The target is an amidohydrolase-related domain-containing protein from the Terrabacteria group: MNMIDAHVHLRGPDLAPGTLEEGDRLGVKLFVCSTVVGMGYYPSFDKVSQSNDDLYAVMRRHPDRVAGYCYVNPRHGEAALEDFRRRIEDQRMIGLKLWVATLCDDPLVYPFIEQAIAYRAPILIHAWRKTVGQLPYESTAAHVANLARRYPEARIIMAHMAGQVESAVNLVEPYPNVYTDTSGSPIGGAEVSIAVSRLGAKRVIFGSDLYGACLASNIGKVLGAGLTTEQLDLVMAQNMESLLQGVSA

The starting design is a helical minibinder of 69 residues: SDEVEDFIDDAAYALQDATEAQDAAELARLLEEYQRRFREEFPDASPQDRANFQEVVDHYQKNLQELLQ

Folding the sequences together gives this model.
């Protein structure tokens, strides 16, 4: 099986050791990576820009195995927008990563969404509703829904089924431009099955949240979800492949 | 500024750690400490930087109230 892992993090400036070898053993052909881990919640522009440089270096070392999302802190305004342009147009990154520096429906985010739309670039958005320890600007499925309603042309990947599949699918079902990825420890085969049943297999994308997770376990939850062969091919590879093929500078 | 952004980020990390540990006494101590340090270290902070810091403080004050209940 020729899988694409749509949700991977670098470990510091590089892939975690053994990632490509594990991908070879398990059938992952492409890792779509972003930074964010270890950077703080509200990193300065210089830290963010350096992290995108680090990702670009990894992409150059592994051009057939690693693709990249450009991470931005939207609070940096025009500087971040120019960095995003450079990463897509000059360095061939394929998407935008939003994390916890702002809620995803904050107006500060709008110029980045509009630019991603112009590139037809997917937008990977961290979302998670926590019982304890919710971060100040941590998006939920409701914030993703607000963004998707405002920008129906945006191609949004809501990470982790926002940590609670049932409420998340209720909120984003009306917005066909929202996909969700399968990563995250509370997301198992039942949650994958629910997401596929409610959103359709074309809106669910395999992701691992490496390096901080187990690749085999994240593959296993999707294999165990009771999907048809056609649905499995969509979730494991074809949905993300379609998003990647649409990207243009 | 980058210095104020880094300070706010350090504060947020520390406040988040105390919240996740459910350590109300440490959370209260850190809230007081970081507010004092912000006043002392950044007396000329821009209105936007002050607002950004205050949003973080308000969030963790709410977490503290919840822990004390």
């Amino acid at each position: 099986m020729n899988m694409i892992d749509a949700h991977v993090h670098l470990r510091g400036p590089d892939l975690a050791p053994g990632t490509l070898e594990e991908g070879d053993r398990l059938g992952v052909k492409l890792f779509v990576c972003s930074t964010v881990v270890g950077m703080g919640y509200y990193p300065s522009f210089d830290k963010v820009s350096q992290s995108n440089d680090d990702l670009y270096a990894v992409m150059r070392r592994h051009p057939d195995r690693v693709a990249g999302y450009c991470y931005v802190n939207p609070r940096h305004g025009e500087a971040a927008l120019e960095d995003f342009r450079r990463r897509i147009e000059d360095q061939r990154m394929i998407g935008l990563k939003l994390w916890v520096a702002t809620l995803c429906d904050d107006p500060l985010v709008y110029p980045f969404i509009e630019q991603a739309i112009a590139y037809r670039a997917p937008i990977l958005i961290h979302a998670w509703r926590k019982t304890v320890g919710q971060l100040p600007y941590e998006s939920t499925a409701a914030h993703v829904a607000n963004l998707a309603r405002r920008y129906p042309e945006a191609r949004i990947i809501m990470a982790h089924m926002a940590g609670q599949v049932e409420s998340a699918v209720n909120l984003v079902e009306p917005y066909p431009n929202v996909y969700t990825d399968t990563s995250g420890s509370p997301i198992g085969g039942a949650e994958v099955s629910i997401a596929v049943s409610r959103l359709g297999a074309k809106r669910v994308i395999f992701g691992s949240d490496l390096y901080g997770a187990c690749l085999a376990s994240n593959i296993g939850k999707v294999l165990g979800a009771g999907l048809t062969t056609e649905q499995l091919d969509l979730v494991m590879a074809q949905n993300m492949e379609s998003l990647l093929q649409g990207v243009s500078a | 500024s980058d210095e104020v952004e880094d300070f706010i980020d350090d504060a947020a990390y520390a406040l988040q750690d105390a919240t996740e540990a459910q350590d109300a006494a440490e959370l209260a101590r850190l809230l007081e400490e970081y507010q004092r340090r912000f006043r002392e270290e950044f007396p000329d902070a821009s209105p936007q930087d002050r607002a950004n810091f205050q949003e973080v403080v308000d969030h963790y004050q709410k977490n503290l109230q919840e822990l004390l209940q």

The target site combines two loop segments, G40 to S44 and G133 to Y137, with the helical residues F45, D46, K47, R75 and H76. The loops offer tyrosine and proline rings for packing, and backbone groups for hydrogen bonds.

All structures and changes in binding here are computed, and none is confirmed by experiment. Each step makes one mutation in the parent, the best binder so far. The first parent, the starting design, cannot be placed reliably on the target.

## Step 1: D2E

Binding is modelled for D2E, in helix 1, which neither helps nor hurts. Glutamate keeps the negative charge and reaches one methylene further. Neither version docks convincingly, and the parent keeps D2.

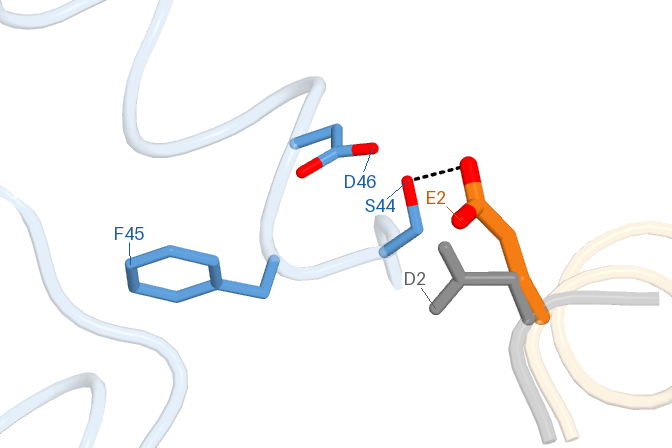
D2E, with the old side chain in gray, the new one in orange, and target residues S44, F45 and D46 in blue. Dashes in these pictures mark polar contacts in a single prediction; only those that persist from model to model count as bonds in the text.

## Step 2: Q16M

In the Q16M variant, predicted recognition of the target is poorer. Methionine replaces a hydrogen-bonding amide in helix 1 with a nonpolar thioether. The amide may matter, but neither model is dependable enough to name a partner. Q16 stays.

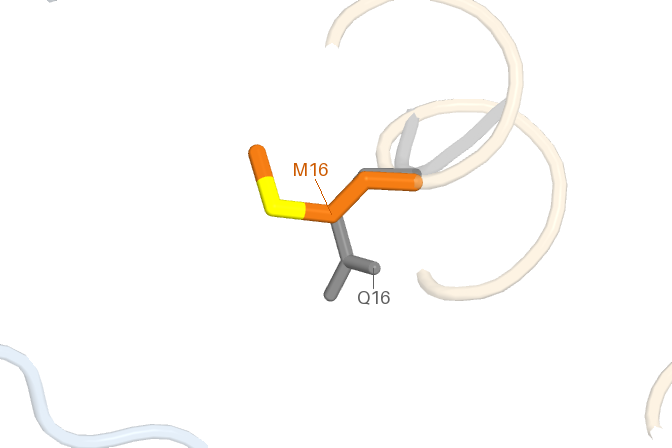
Q16M, with the parent overlaid on the variant's pose and no target residue near enough to draw.

## Step 3: H59Y

With H59Y, computed binding holds steady versus the parent. This helix 3 position trades one polar aromatic ring for another, which may be why it tolerates the swap. Placement remains uncertain, and the mutation is not kept.

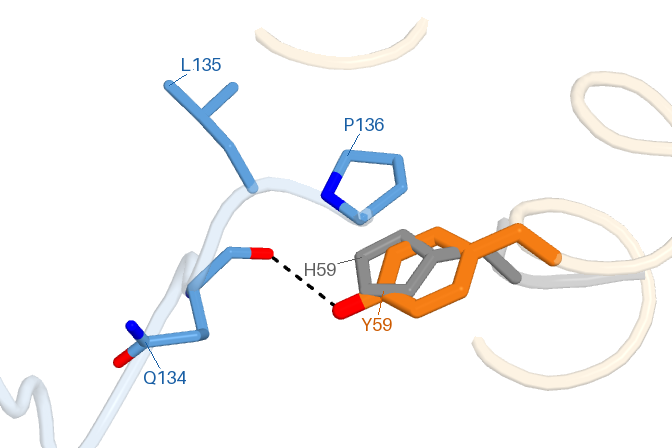
H59Y, shown with target residues Q134, L135 and P136.

## Step 4: Q16N

For Q16N, we would expect weaker binding than the parent's. Asparagine retains the amide on a shorter arm. Taken with Q16M, this suggests that both reach and polarity count, though no trustworthy contacts confirm it. Glutamine is retained.

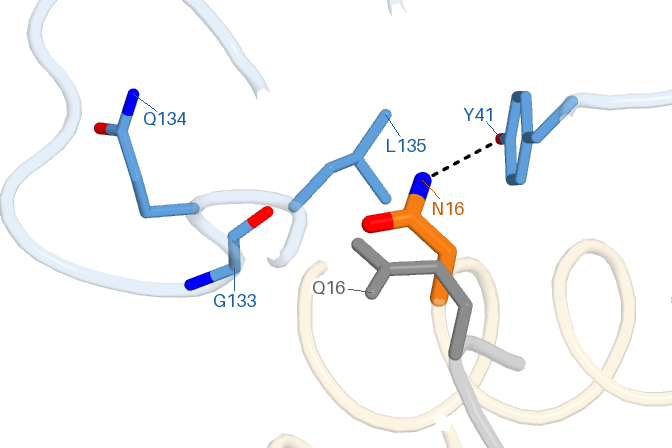
Q16N, shown with target residues Y41, G133, Q134 and L135.

## Step 5: E5Q

When E5Q is introduced into the parent, predicted binding is essentially unchanged. The charge at this helix 1 position appears dispensable while the binder has no settled orientation. The parent keeps E5.

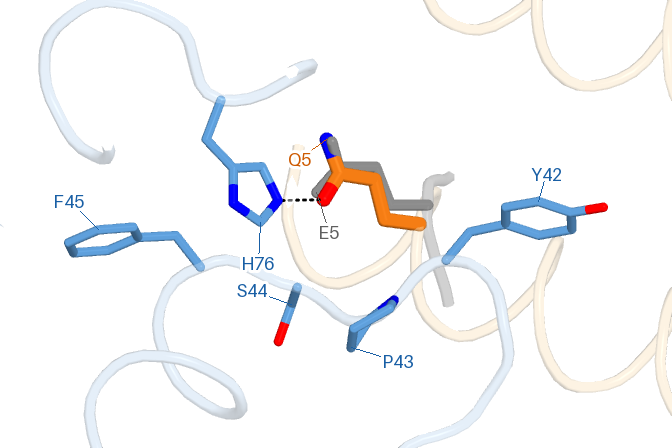
E5Q, shown with target residues Y42 to F45 and H76.

## Step 6: E20D

The E20D mutation seems to hurt predicted binding and is dropped. Aspartate keeps the charge but is shorter and generally less suited to a helix. Helix 1 may suffer, but the uncertain models supply no explanation at the interface.

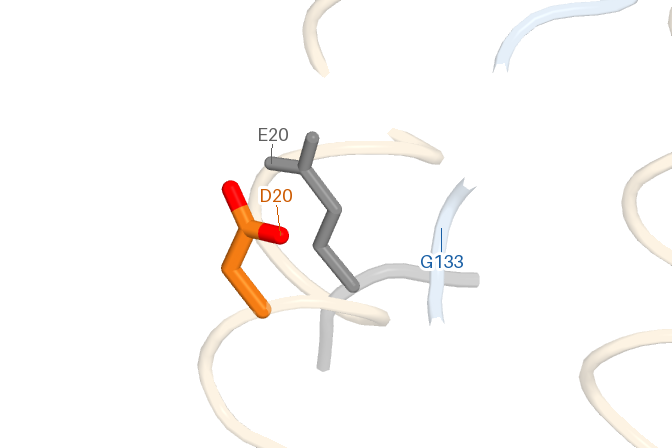
E20D, shown with target residue G133.

## Step 7: Y13N

Binding is computed for Y13N, which weakens it. A large ring in helix 1 gives way to a small polar amide. Loss of nonpolar surface is a plausible cause, although neither binder is reliably positioned. The parent is unchanged.

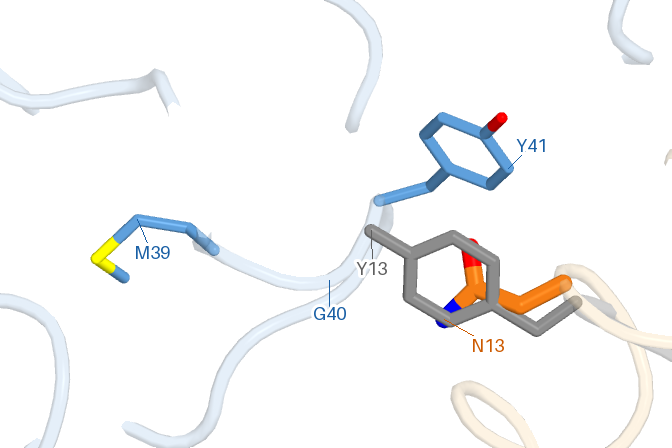
Y13N, shown with target residues M39, G40 and Y41.

## Step 8: D9H

The D9H variant is predicted to recognize the target less well. Histidine puts a bulkier, mostly neutral ring where helix 1 has a compact carboxylate. Without dependable contacts we cannot separate size from charge. D9 stays.

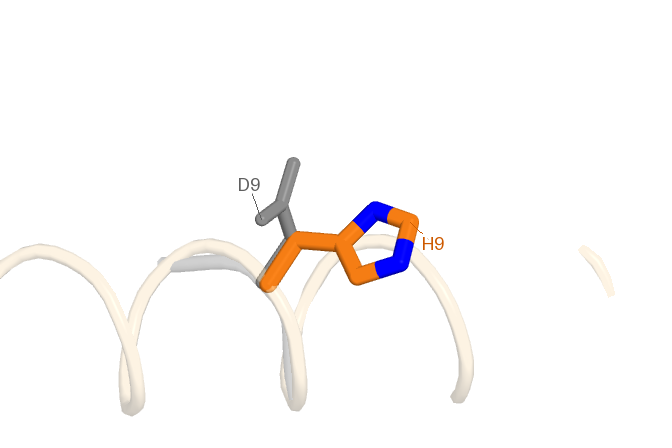
D9H, with the parent superposed on the variant's pose and no target residue within drawing range.

## Step 9: V56F

With V56F, modelled binding stays level with the parent's. The variant does adopt a defined pose, in which the new ring on helix 3 rests against target Y42. A plausible contact need not bring a gain, and the mutation is set aside.

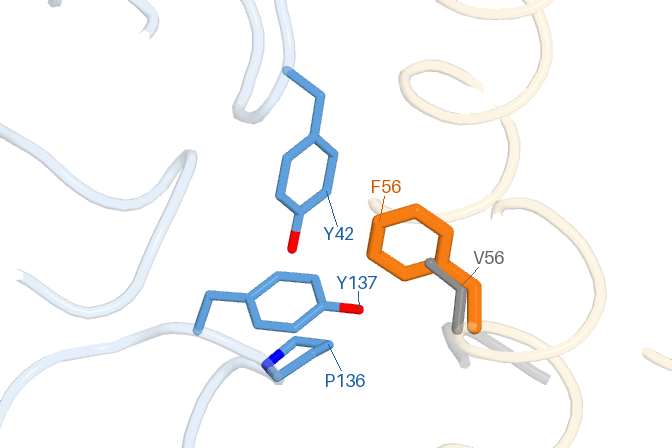
V56F, shown with target residues Y42, P136 and Y137.

## Step 10: Q16R

For Q16R, we would expect binding to fall below the parent's. Arginine can donate hydrogen bonds, but it is longer than glutamine and positively charged. Contacts are unresolved, yet polarity alone appears insufficient here. The mutation is discarded.

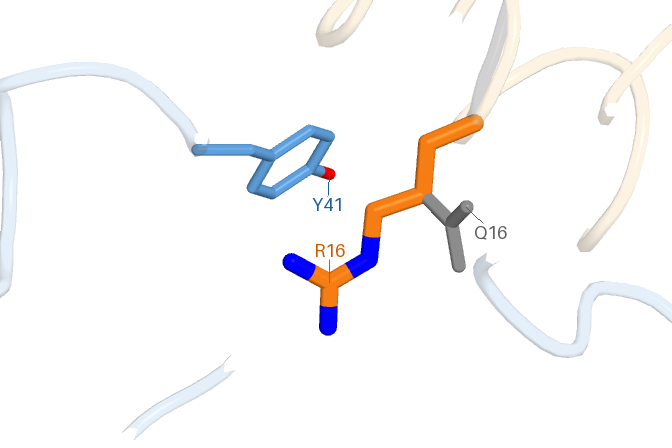
Q16R and target residue Y41, with the parent overlaid on the variant's pose.

## Step 11: D9V

Introducing D9V weakens predicted binding. Valine is close to aspartate in size but nonpolar. Since histidine also does worse, the carboxylate is probably what matters, though the binder's placement is too uncertain to show why. Aspartate is retained.

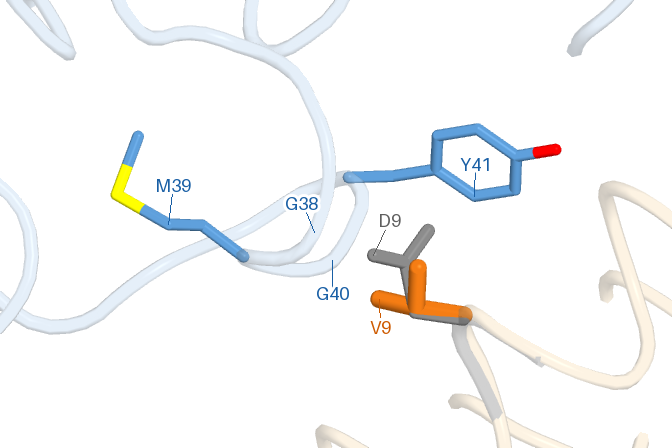
D9V and target residues G38 to Y41, with the parent superposed on the variant's pose.

## Step 12: H59Q

The H59Q mutation appears to harm computed binding, so H59 stays. Glutamine offers hydrogen bonds but no ring, whereas the tolerated tyrosine offers both. A preference for a flat ring is a reasonable inference, without a reliable pose to check it.

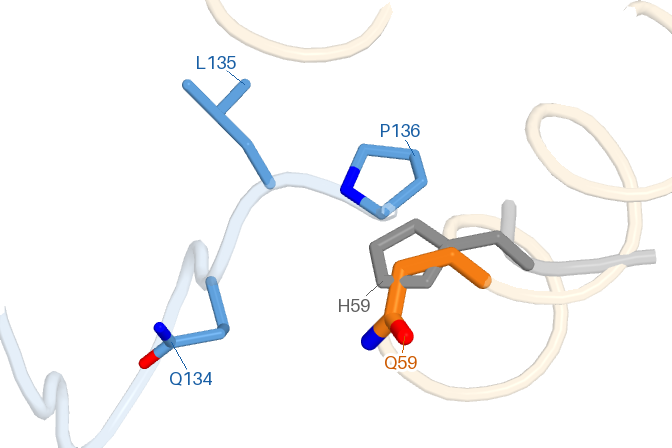
H59Q, shown with target residues Q134, L135 and P136.

## Step 13: Q16I

Binding is modelled for Q16I, which hurts it. Branched, nonpolar isoleucine lacks both the amide and the reach of glutamine, consistent with the earlier results here. Again no contacts can be assigned, and the parent stands.

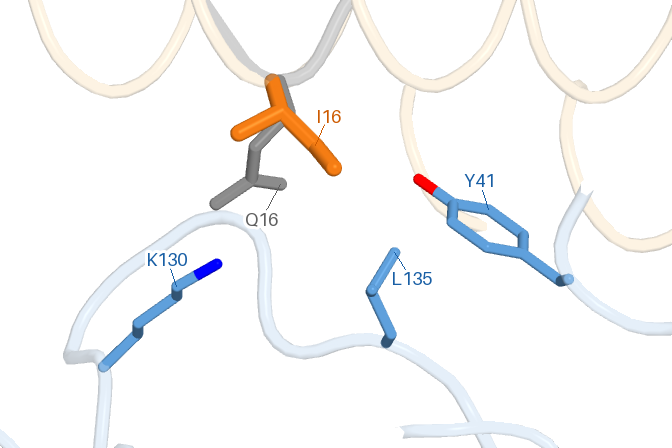
Q16I and target residues Y41, K130 and L135, with the parent overlaid on the variant's pose.

## Step 14: D2Q

In the D2Q variant, predicted recognition is about the same, and docking is still ambiguous. Position 2 seems indifferent to both added length and loss of charge. The mutation is not carried forward.

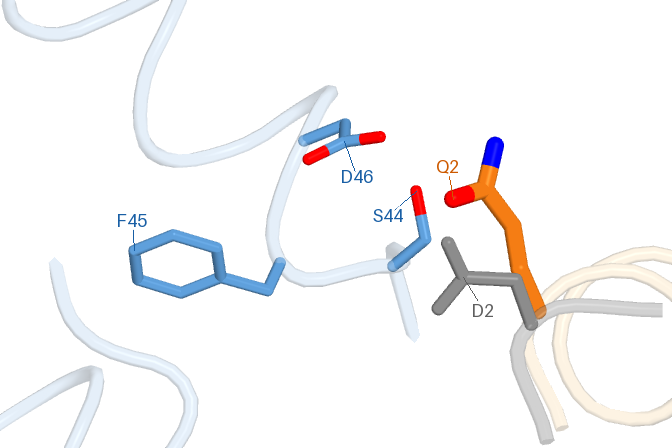
D2Q, shown with target residues S44, F45 and D46.

## Step 15: Y13I

With Y13I, predicted binding improves greatly over the parent. The previously unsettled binder now takes a defined position, with I13 against the ring of target Y41. A compact hydrophobic side chain may fit where tyrosine is too bulky and asparagine too polar. This variant becomes the parent.

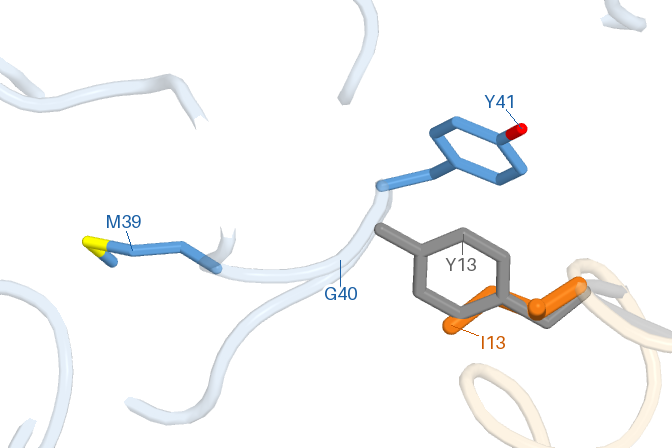
Y13I, shown with target residues M39, G40 and Y41.

## Step 16: D6W

For D6W, we would expect far weaker binding than the new parent's. In helix 1, D6 forms a salt bridge with target K47. Bulky, neutral tryptophan cannot replace that pairing, and the variant no longer docks reliably. The charge pair probably helps orient the helix, though added bulk may also contribute to the loss. D6 stays.

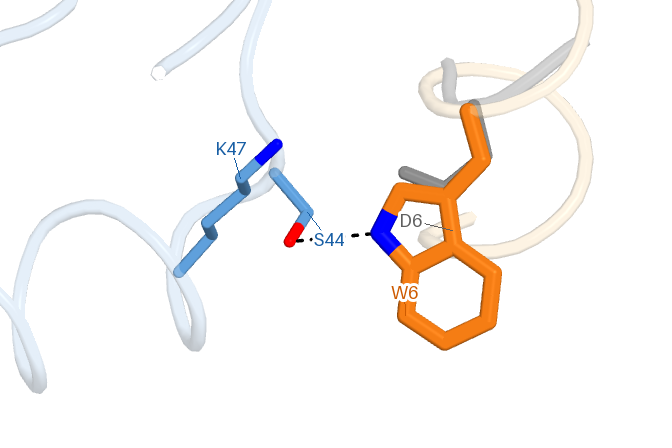
D6W, shown with target residues S44 and K47.

## Step 17: V56I

When V56I is introduced, modelled binding improves. Valine only grazes target Y42, while isoleucine, one carbon larger, lies against both Y42 and P136. Binder E55 loses its packing with target Y137, but the better-filled gap apparently outweighs this. Phenylalanine's lack of benefit suggests that shape matters, although it is tested in a different parent. V56I joins Y13I.

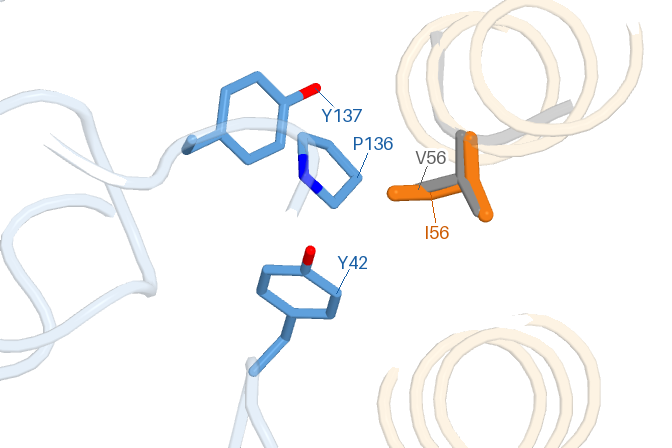
V56I, shown with target residues Y42, P136 and Y137.

## Step 18: A12M

The A12M mutation helps, according to the prediction. In helix 1, alanine touches only target Y42, whereas long, flexible methionine reaches Y41, Y42 and P136, spanning both loops. That added coverage is a likely source of the gain.

The surrounding contacts shift too. Binder E5 and I8 now pack against target Y42, binder I56 exchanges target Y42 for Y137, and binder D9 loses its packing with target Y41. The mutation is kept.

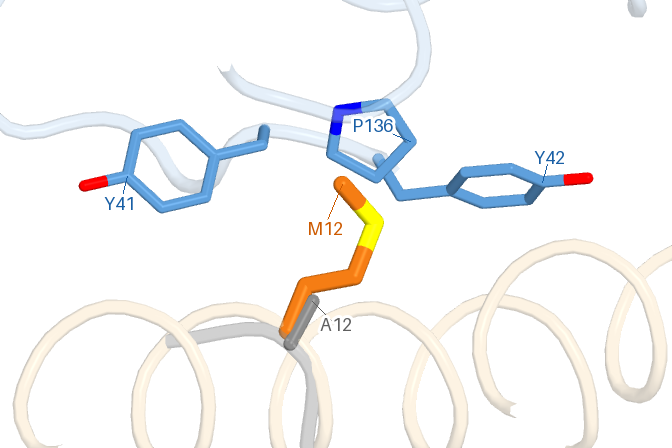
A12M, shown with target residues Y41, Y42 and P136.

## What the target wants

The best design carries A12M, Y13I and V56I, and is predicted to bind far better than the start, through a confidently modelled interface: SDEVEDFIDDAMIALQDATEAQDAAELARLLEEYQRRFREEFPDASPQDRANFQEIVDHYQKNLQELLQ

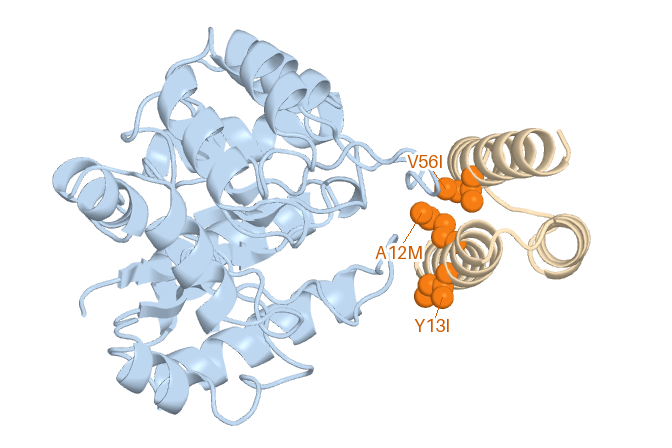
The final complex, with the target in pale blue, the binder in pale orange and the mutated side chains M12, I13 and I56 as orange spheres.

The predictions favor aliphatic side chains against the target's rings. Isoleucine at binder position 13 meets Y41 and gives the largest gain, methionine at 12 spans the two loops, and isoleucine at 56 covers P136 and Y137. Binder I8 and Y60 extend this patch onto target Y42 and P136, respectively, though neither is tested by mutation.

Around the patch, the predictions favor specific polar groups. Binder D6 pairs with target K47, and binder D9 hydrogen-bonds to the backbone of target Y41 and Y42. Binder Q16 lies along target Y41 and L135 and hydrogen-bonds to the G133 backbone. Binder H59 bonds to the target's Q134 backbone and rests on P136. These final contacts may explain the earlier losses at 9, 16 and 59, although those arise in a parent of uncertain pose.

Positions 2 and 5 tolerate conservative mutations in the starting design, even though in the final model binder D2 sits near the like-charged target D46 and binder E5 hydrogen-bonds to target H76.

The predictions argue against removing the carboxylates at 6 and 9, replacing glutamine at 16, giving up the ring at 59, shortening glutamate at 20, or placing a small polar residue at 13. They favor a closely fitted hydrophobic center with its polar anchors left in place.